# Design review of an antibody Fv against Oscillibacter ferredoxin

The target was a ferredoxin from Oscillibacter: MRHTSLAAPFLWDGANFFQNRRNAMNATVNESCIGCGLCAGNCPEVFSMGDDGFAHGGEVPDGMLDAAQSARDECPVSAISIG

The starting Fv (heavy-chain residues prefixed H: and light-chain residues L:, each chain numbered sequentially) was: VH: EVQLVQSGAEVKKPGASVKVSCKASGYSSRIPYSYWVRQAPGQGLEWIGEIIPPLGVANFNEKFKSRATLTVDTSTSTAYLELSSLRSEDTAVYYCARNSASGYWGQGTLVTVSS VL: DIQMTQSPSSLSASVGDRVTITCKASQNIRKILAWFQQKPGKAPKGLIYSASSLQSGVPSRFSGSGSGTDFTLTISSLQPEDFATYYCQQYFLYSTTFGQGTKVEIK

Predicted complex (target, then binder):
């Protein structure tokens, strides 16, 4: 009853702060990026090219995790993290 | 905003070498991945090669591989193309560009090879 | 080596026309394709990367589409400043090639 996903203090509202941490997967691109654009071409839902000429990641939408992970694995300089 | 500023026009004789510089500015400390393209009068764009400093790699169009050298000075964010054994058909505007997907190009450097 | 075949090589159009330029790759390049505009005496200017992503500051009348081998640049309503030569570029690492260009001229 009270063991629903962290509903103890405020079951019907604030207790949902633990909800969907898995759904808040984010891709980040570190300083090793060379600006080749491959990840933005492979997974445009997550990666884009900034005005600085380098790739930038964002939140990974539902259903896009596999595509984002493939873009990470194909990065020639291994600059992408997903977590 | 990244800006790429290239060295000035050059006039060379056949058999000489030319070294074109391309300085990046725009407040980024990261080393620009860059590639070089040329355009002979009235012609399309021809890729010369690229340099990827973090990988320690330079790749060339086979046409230029024996005569072209690409280097980067990371402390000044400046890329260099050196082309040796110049011929009259090397007369072209030489461009640097940042990353393969980039909309960032230098203004071009006219190299004229004539006797 | 990936060959990029661009068509038409030239076209004549009037202000307000819808212009379509195509680019065909000799093998699957996914969406790793860019479009450039070049005016006489000027450096090329990036329009589109990743087949359909508009470069910053490029007017929304420009759009790109396609994946795999067949790609299209569309100008929905041609403006006076759009008379130029357009190039496609594939940019797989370790190899890049350009289409031969499409000259868009005033009719």
């Amino acid at each position: 009853m009270r063991h629903t996903s962290l509903a103890a203090p405020f079951l019907w509202d604030g207790a949902n702060f633990f909800q969907n941490r898995r759904n808040a997967m984010n891709a980040t691109v570190n300083e090793s990026c060379i600006g080749c654009g491959l990840c933005a071409g492979n997974c445009p839902e997550v990666f884009s090219m900034g005005d600085d000429g380098f790739a930038h990641g964002g939140e990974v939408p539902d259903g896009m995790l596999d595509a984002a992970q493939s873009a990470r694995d194909e990065c020639p300089v291994s600059a992408i993290s997903i977590g | 905003e990244v800006q790429l500023v290239q060295s000035g026009a050059e006039v060379k004789k056949p058999g000489a070498s030319v070294k074109v510089s391309c300085k990046a500015s725009g407040y980024s400390s990261r080393i620009p991945y860059s590639y070089w393209v040329r355009q002979a009068p009235g012609q399309g764009l021809e890729w010369i090669g690229e340099i990827i400093p973090p990988l320690g790699v330079a790749n060339f169009n086979e046409k230029f591989k024996s005569r072209a050298t690409l280097t980067v000075d990371t402390s000044t964010s400046t890329a260099y193309l050196e082309l040796s054994s110049l011929r009259s058909e090397d007369t072209a505007v030489y461009y640097c560009a940042r990353n393969s997907a980039s909309g960032y190009w230098g203004q071009g450097t006219l190299v004229t090879v004539s006797s | 080596d990936i060959q990029m075949t661009q068509s038409p090589s030239s076209l004549s159009a009037s202000v307000g026309d819808r212009v379509t330029i195509t680019c065909k790759a000799s093998q699957n390049i996914r969406k790793i394709l860019a479009w450039f505009q070049q005016k006489p005496g000027k450096a090329p200017k990036g329009l589109i990367y990743s087949a359909s992503s508009l470069q910053s500051g490029v007017p929304s009348r420009f759009s790109g589409s396609g994946s795999g081998t067949d790609f299209t640049l569309t100008i929905s309503s041609l403006q006076p400043e759009d008379f130029a030569t357009y190039y496609c570029q594939q940019y797989f690492l370790y190899s890049t090639t350009f289409g031969q260009g499409t000259k868009v001229e005033i009719k």

All structures and effects described here came from computation, and none from experiment.

Round 1. Engineered into the starting design, H:R30N + H:Y33F + L:I32F + L:S50R loosened predicted binding sharply. In the parent sequence, H:Arg30 had packed against the target's Glu31 and Phe54, H:Tyr33 against Ile34, and L:Ile32 against Leu38 and Gly41, while L:Ser50 hydrogen-bonded to the Gly41 backbone. The variant could not be placed reliably on the target. Two larger side chains beside Gly41 may have crowded that helical stretch, but no single substitution could be blamed.

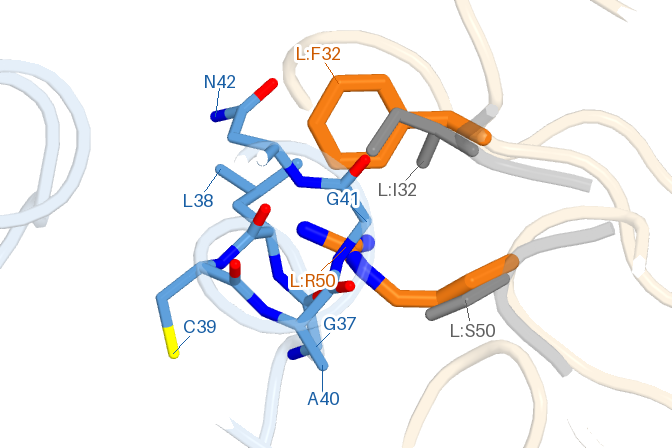
L:I32F and L:S50R laid onto the parent's pose near target residues Gly37 to Asn42, with old side chains gray, new ones orange and the target blue. In every panel, a dashed line is a polar contact in that particular model; the text follows the consensus of the predictions, so the two can differ.

Round 2. When H:R30S + L:L93I was made, predicted binding went down. The resulting pose was uncertain. Serine lacked the reach that had let H:Arg30 lie against Glu31 and Phe54. Isoleucine kept the hydrophobicity of L:Leu93 but branched closer to the backbone, which may have fitted less well against the target's Cys36, Leu38 and Pro76.

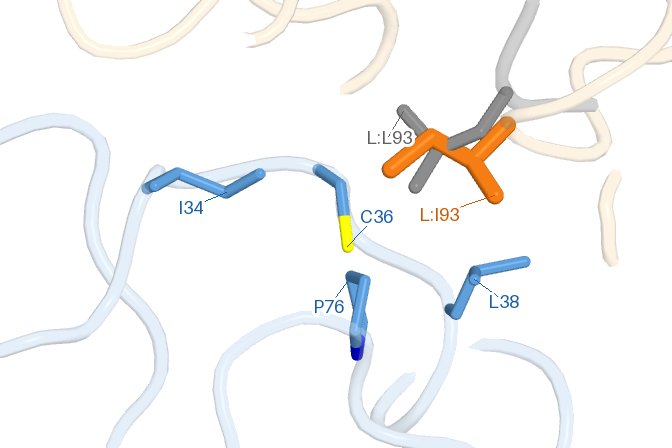
L:L93I beside target residues Ile34, Cys36, Leu38 and Pro76.

Round 3. Once H:N99L + L:R30Y + L:S50F + L:S56N was introduced, the Fv became a weaker predicted binder. H:Asn99 had rested on the target's Gly35. L:Arg30 had made a hydrogen bond to Asn42 and a salt bridge to Glu74, while L:Ser50 and L:Ser56 had hydrogen-bonded to the Gly41 backbone and Asp51, respectively. No dependable pose emerged. Tyrosine could not form the salt bridge, nor phenylalanine the serine's hydrogen bond, so lost polar pairing was a plausible cause.

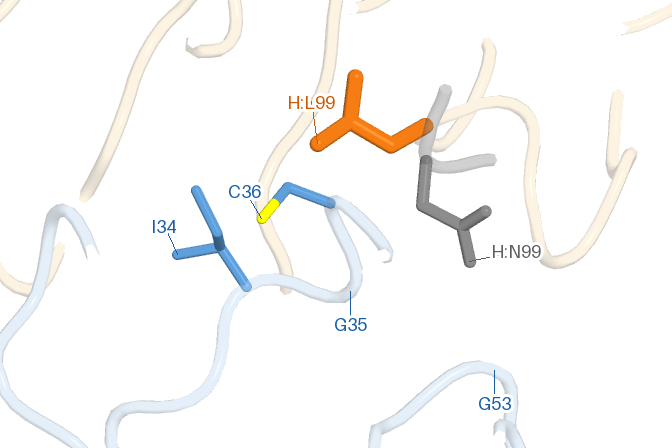
H:N99L beside target residues Ile34, Gly35, Cys36 and Gly53.

Round 4. Built into the parent sequence, H:R30M + L:R30W greatly loosened predicted binding. The binding geometry was left unresolved. Both replacements offered nonpolar surface, but each removed a positive charge near a target glutamate: Glu31 for H:Arg30 and Glu74 for L:Arg30. Charge complementarity probably mattered on this acidic surface, though the two effects could not be separated.

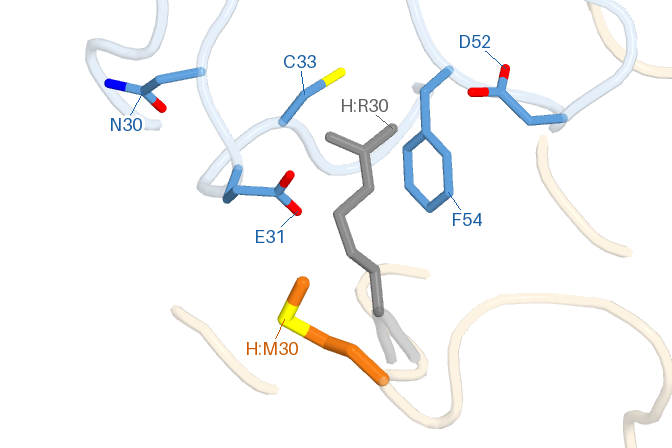
H:R30M laid onto the parent's pose near target residues Asn30, Glu31, Cys33, Asp52 and Phe54.

Round 5. With L:Y91R, predicted binding went down steeply. L:Tyr91, in CDR-L3, had lain against the target's Gly37, and the arginine variant yielded no trustworthy pose. Glycine leaves the backbone exposed, which suits a flat aromatic ring. A flexible, charged side chain presumably covered it poorly, even on an acidic target.

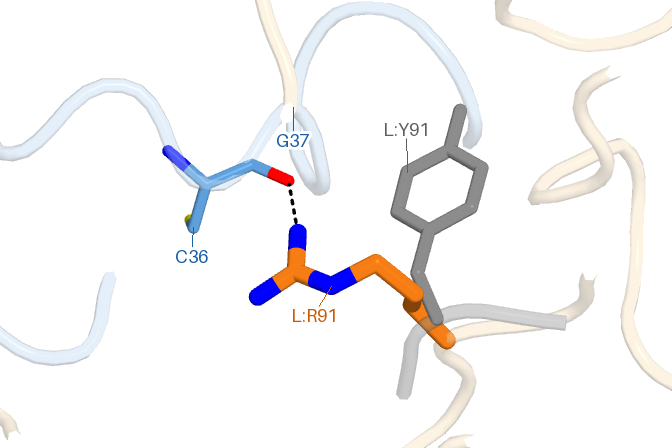
L:Y91R beside target residues Cys36 and Gly37.

Round 6. Once L:K31Y was introduced, the Fv became a tighter predicted binder. In CDR-L1, L:Lys31 had packed only against the target's Gly41. Tyrosine kept that contact, extended it to Pro44 and made a backbone-to-backbone hydrogen bond with Gly41. Elsewhere, H:Pro32 gained packing against Phe54. Aromatic rings sit well on proline and glycine, and this one may have seated the loop closely enough for the backbones to pair. The variant became the parent sequence.

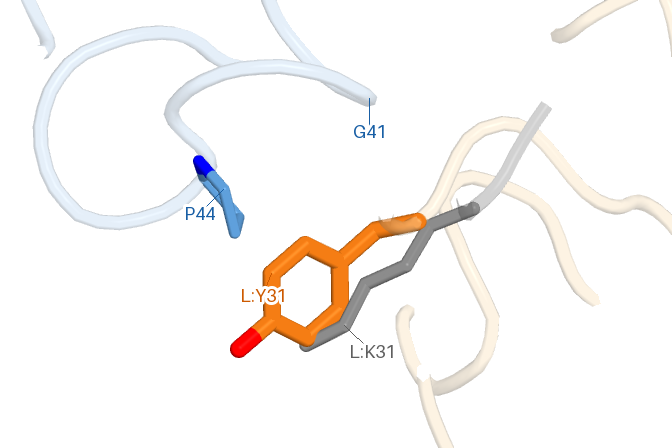
L:K31Y beside target residues Gly41 and Pro44.

Round 7. Placed in this new parent, L:Y31D loosened predicted binding severely. The model no longer settled on a pose. Aspartate had no ring to cover Gly41 and Pro44, and it brought negative charge toward an acidic partner. The order at this position, tyrosine above lysine above aspartate, suggested that nonpolar coverage counted. L:Tyr31 was retained.

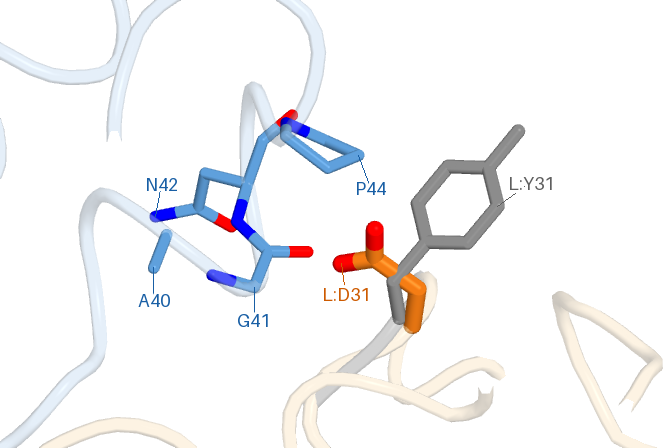
L:Y31D laid onto the parent's pose near target residues Ala40, Gly41, Asn42 and Pro44.

Round 8. When H:S28N + L:S50N was made, predicted binding fell a long way. H:Ser28 had only grazed the target's Phe54, whereas L:Ser50 by now hydrogen-bonded to the backbone of both Ala40 and Gly41. The variant's placement was unreliable. Asparagine can also donate hydrogen bonds, but it may have been too long for the L:Ser50 site; a contribution from H:S28N could not be excluded.

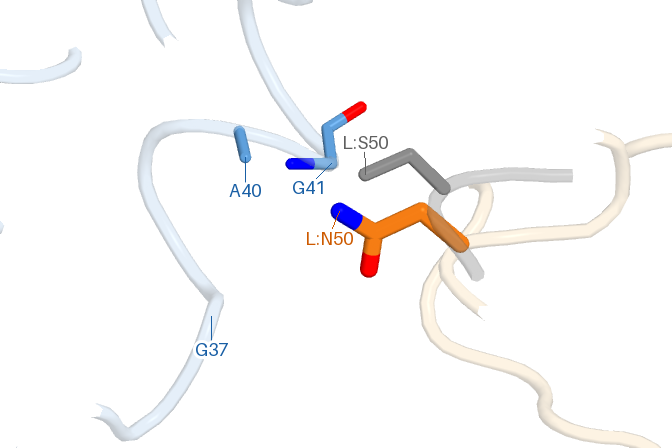
L:S50N beside target residues Gly37, Ala40 and Gly41.

Round 9. Once H:N99L + L:Y91I + L:F92M + L:L93F was introduced, the Fv became a much weaker predicted binder. H:Asn99 had packed on the target's Gly35 and hydrogen-bonded to the Gly53 backbone, a bond that a leucine side chain could not make. The other substitutions reshaped CDR-L3, where L:Tyr91 had covered Gly37, L:Phe92 had brushed Leu38, and L:Leu93 had met Cys36, Leu38 and Pro76. No credible pose was found, suggesting that hydrophobicity without the matching shape was insufficient.

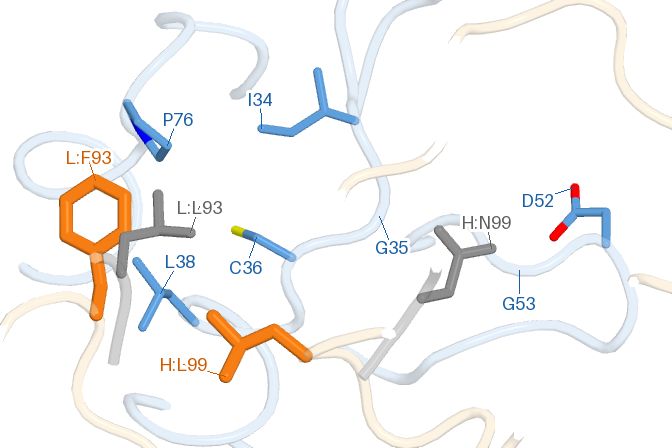
L:L93F and H:N99L beside target residues Ile34, Gly35, Cys36, Leu38, Asp52, Gly53 and Pro76.

Round 10. Engineered into the parent sequence, H:G56D left predicted binding about the same. Neither glycine nor aspartate at this CDR-H2 position made a lasting contact with the target, which probably explained why the added charge was tolerated. The parent sequence was kept.

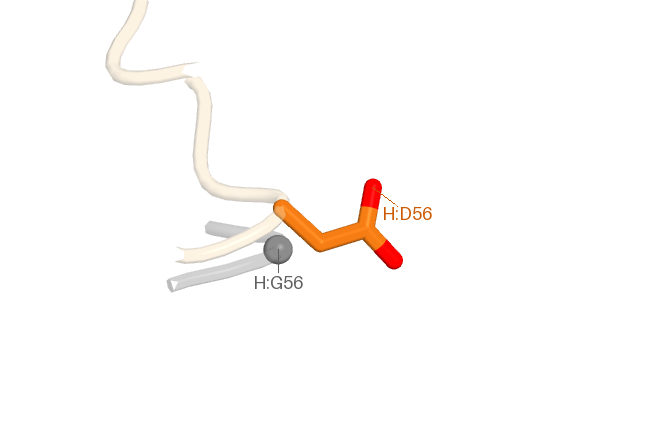
H:G56D, with no target residue close enough to be drawn.

Round 11. With L:S50L, predicted binding dropped sharply. Leucine exchanged the serine's hydrogen bonds to the Ala40 and Gly41 backbone for packing against Gly37. L:Tyr31 lost its backbone bond to Gly41, L:Arg30 its packing on Asn42, and H:Arg30 its bond to the Glu31 backbone. New contacts, including L:Tyr31 with Asn42 and H:Arg98 with Phe54, did not compensate. This lone substitution suggested that bulk here displaced the interface, consistent with the earlier arginine, phenylalanine and asparagine variants.

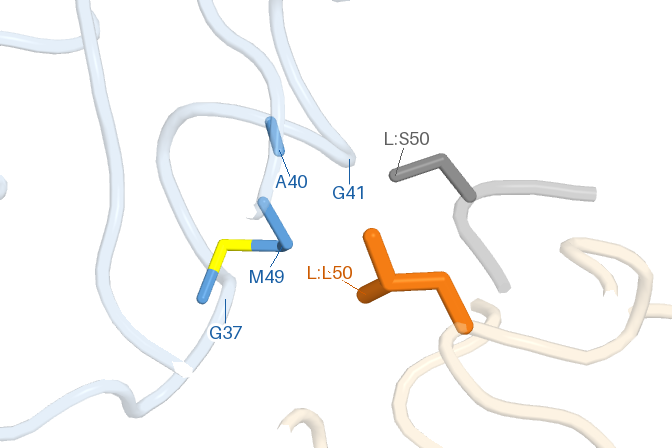
L:S50L beside target residues Gly37, Ala40, Gly41 and Met49.

Round 12. Once H:R30I + H:A101S was introduced, the Fv became a far weaker predicted binder. H:Arg30 had hydrogen-bonded to the backbone of the target's Glu31 and Cys33 and packed against Phe54; isoleucine held no persistent contact. H:Ser101 packed against Met49 just as alanine had. Losing the arginine was therefore the likelier cause, although it was not tested alone.

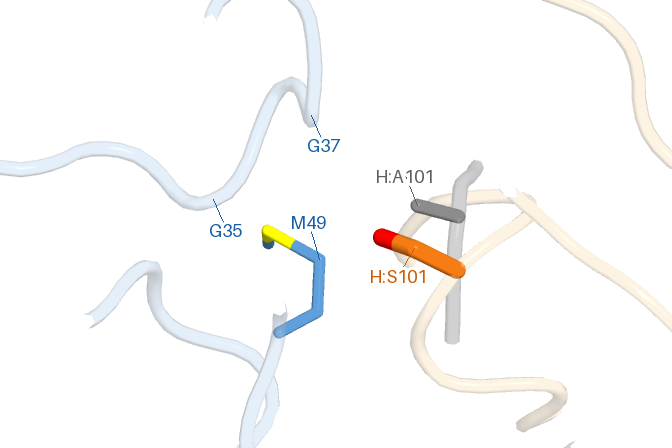
H:A101S beside target residues Gly35, Gly37 and Met49.

Round 13. Added to the parent sequence, H:I31L + L:S53K tightened predicted binding. The heavy-chain position stayed out of steady contact before and after. L:Ser53, in CDR-L2, had also lacked a stable contact, but lysine packed against the target's Pro44 and hydrogen-bonded to the backbone of Pro44 and Phe47. Its long chain and terminal amine suited a proline flanked by carbonyls, making it the probable, though unproven, source of the gain. Both substitutions were carried forward.

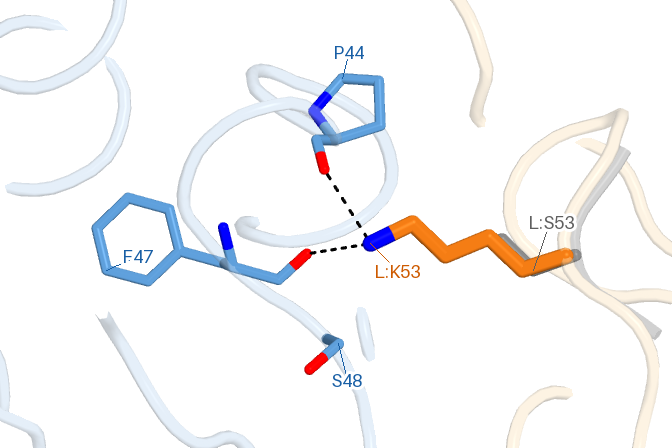
L:S53K beside target residues Pro44, Phe47 and Ser48.

Round 14. When H:S34A + H:G56D + H:N99G + L:F92I was made, predicted binding went up. The substituted residues' own contacts did not explain this. H:Ala34 and H:Asp56 remained out of steady contact, L:Ile92 grazed the target's Leu38 as phenylalanine had, and H:Gly99 gave up the asparagine's hydrogen bond and most of its packing with Gly35. Nearby, however, H:Tyr33 gained a backbone-to-backbone bond with Ile34, H:Arg30 packed against Glu31, and H:Pro32 traded contact with Ile34 for Gly53. Smaller side chains may have let CDR-H1 settle closer. All four substitutions entered the parent sequence.

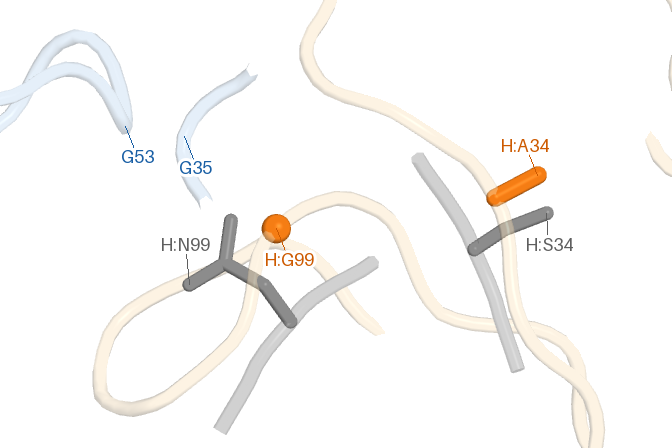
H:N99G and H:S34A beside target residues Gly35 and Gly53.

Round 15. Once L:L93M + L:Y94I was introduced, the Fv became a weaker predicted binder. Methionine kept only a glancing contact with the target's Leu38. L:Ile94, replacing a tyrosine that had made no steady contact, took over the Cys36, Leu38 and Pro76 patch, and L:Ser50 gained a bond to the Gly41 backbone. The patch was thus still covered, but perhaps at the cost of a less favorable CDR-L3 conformation. Neither substitution was kept.

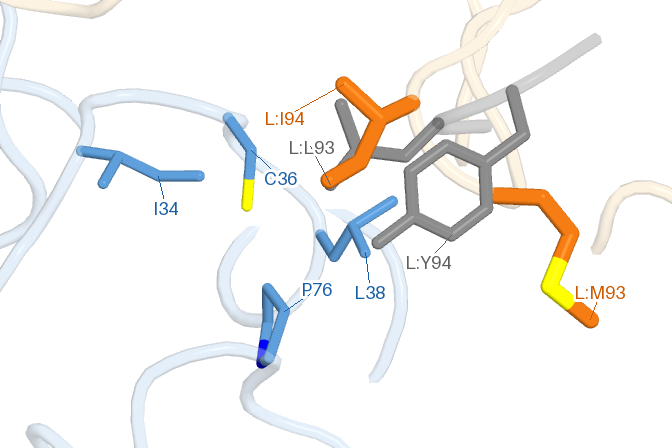
L:L93M and L:Y94I beside target residues Ile34, Cys36, Leu38 and Pro76.

The best design came from round 14. It carried H:I31L + H:S34A + H:G56D + H:N99G + L:K31Y + L:S53K + L:F92I, had a confidently modelled interface and was predicted to bind far better than the start: VH: EVQLVQSGAEVKKPGASVKVSCKASGYSSRLPYAYWVRQAPGQGLEWIGEIIPPLDVANFNEKFKSRATLTVDTSTSTAYLELSSLRSEDTAVYYCARGSASGYWGQGTLVTVSS VL: DIQMTQSPSSLSASVGDRVTITCKASQNIRYILAWFQQKPGKAPKGLIYSASKLQSGVPSRFSGSGSGTDFTLTISSLQPEDFATYYCQQYILYSTTFGQGTKVEIK

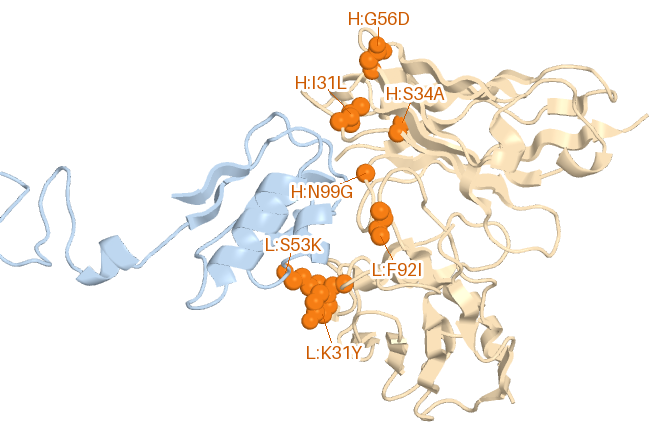
The whole final complex, with the target pale blue, the binder pale orange and side chains that differ from the start shown as orange spheres.

Overall, the predictions favored a binder that paired with the target's exposed backbone and covered its small nonpolar patches. On the heavy chain, H:Tyr33 and H:Ser100 made backbone bonds with Ile34 and Gly35, H:Ile52 and H:Leu55 supplied aliphatic packing against Ile34 and Pro76/Val77, and H:Tyr104 bonded to the Asp51 backbone. On the light chain, the predictions favored aromatic rings at L:Tyr31 over Gly41 and Pro44 and at L:Tyr91 over Gly37, with L:Tyr49 lying on Ser48 and Met49. They also favored a small hydroxyl at L:Ser50 by Ala40, and aliphatic side chains at L:Ile32 and L:Leu93 around Leu38.

Long basic side chains appeared useful where they had partners: H:Arg30 by Glu31 and Cys33, L:Arg30 by Asn42 and Glu74, and L:Lys53 by the Pro44 and Phe47 backbone. That evidence came from combined substitutions, as did the support for H:Gly99. The clearest things to avoid in the predictions were bulk in place of L:Ser50, arginine in place of L:Tyr91 and aspartate in place of L:Tyr31. Every variant that replaced H:Arg30, L:Arg30 or L:Leu93 was also predicted to bind less well.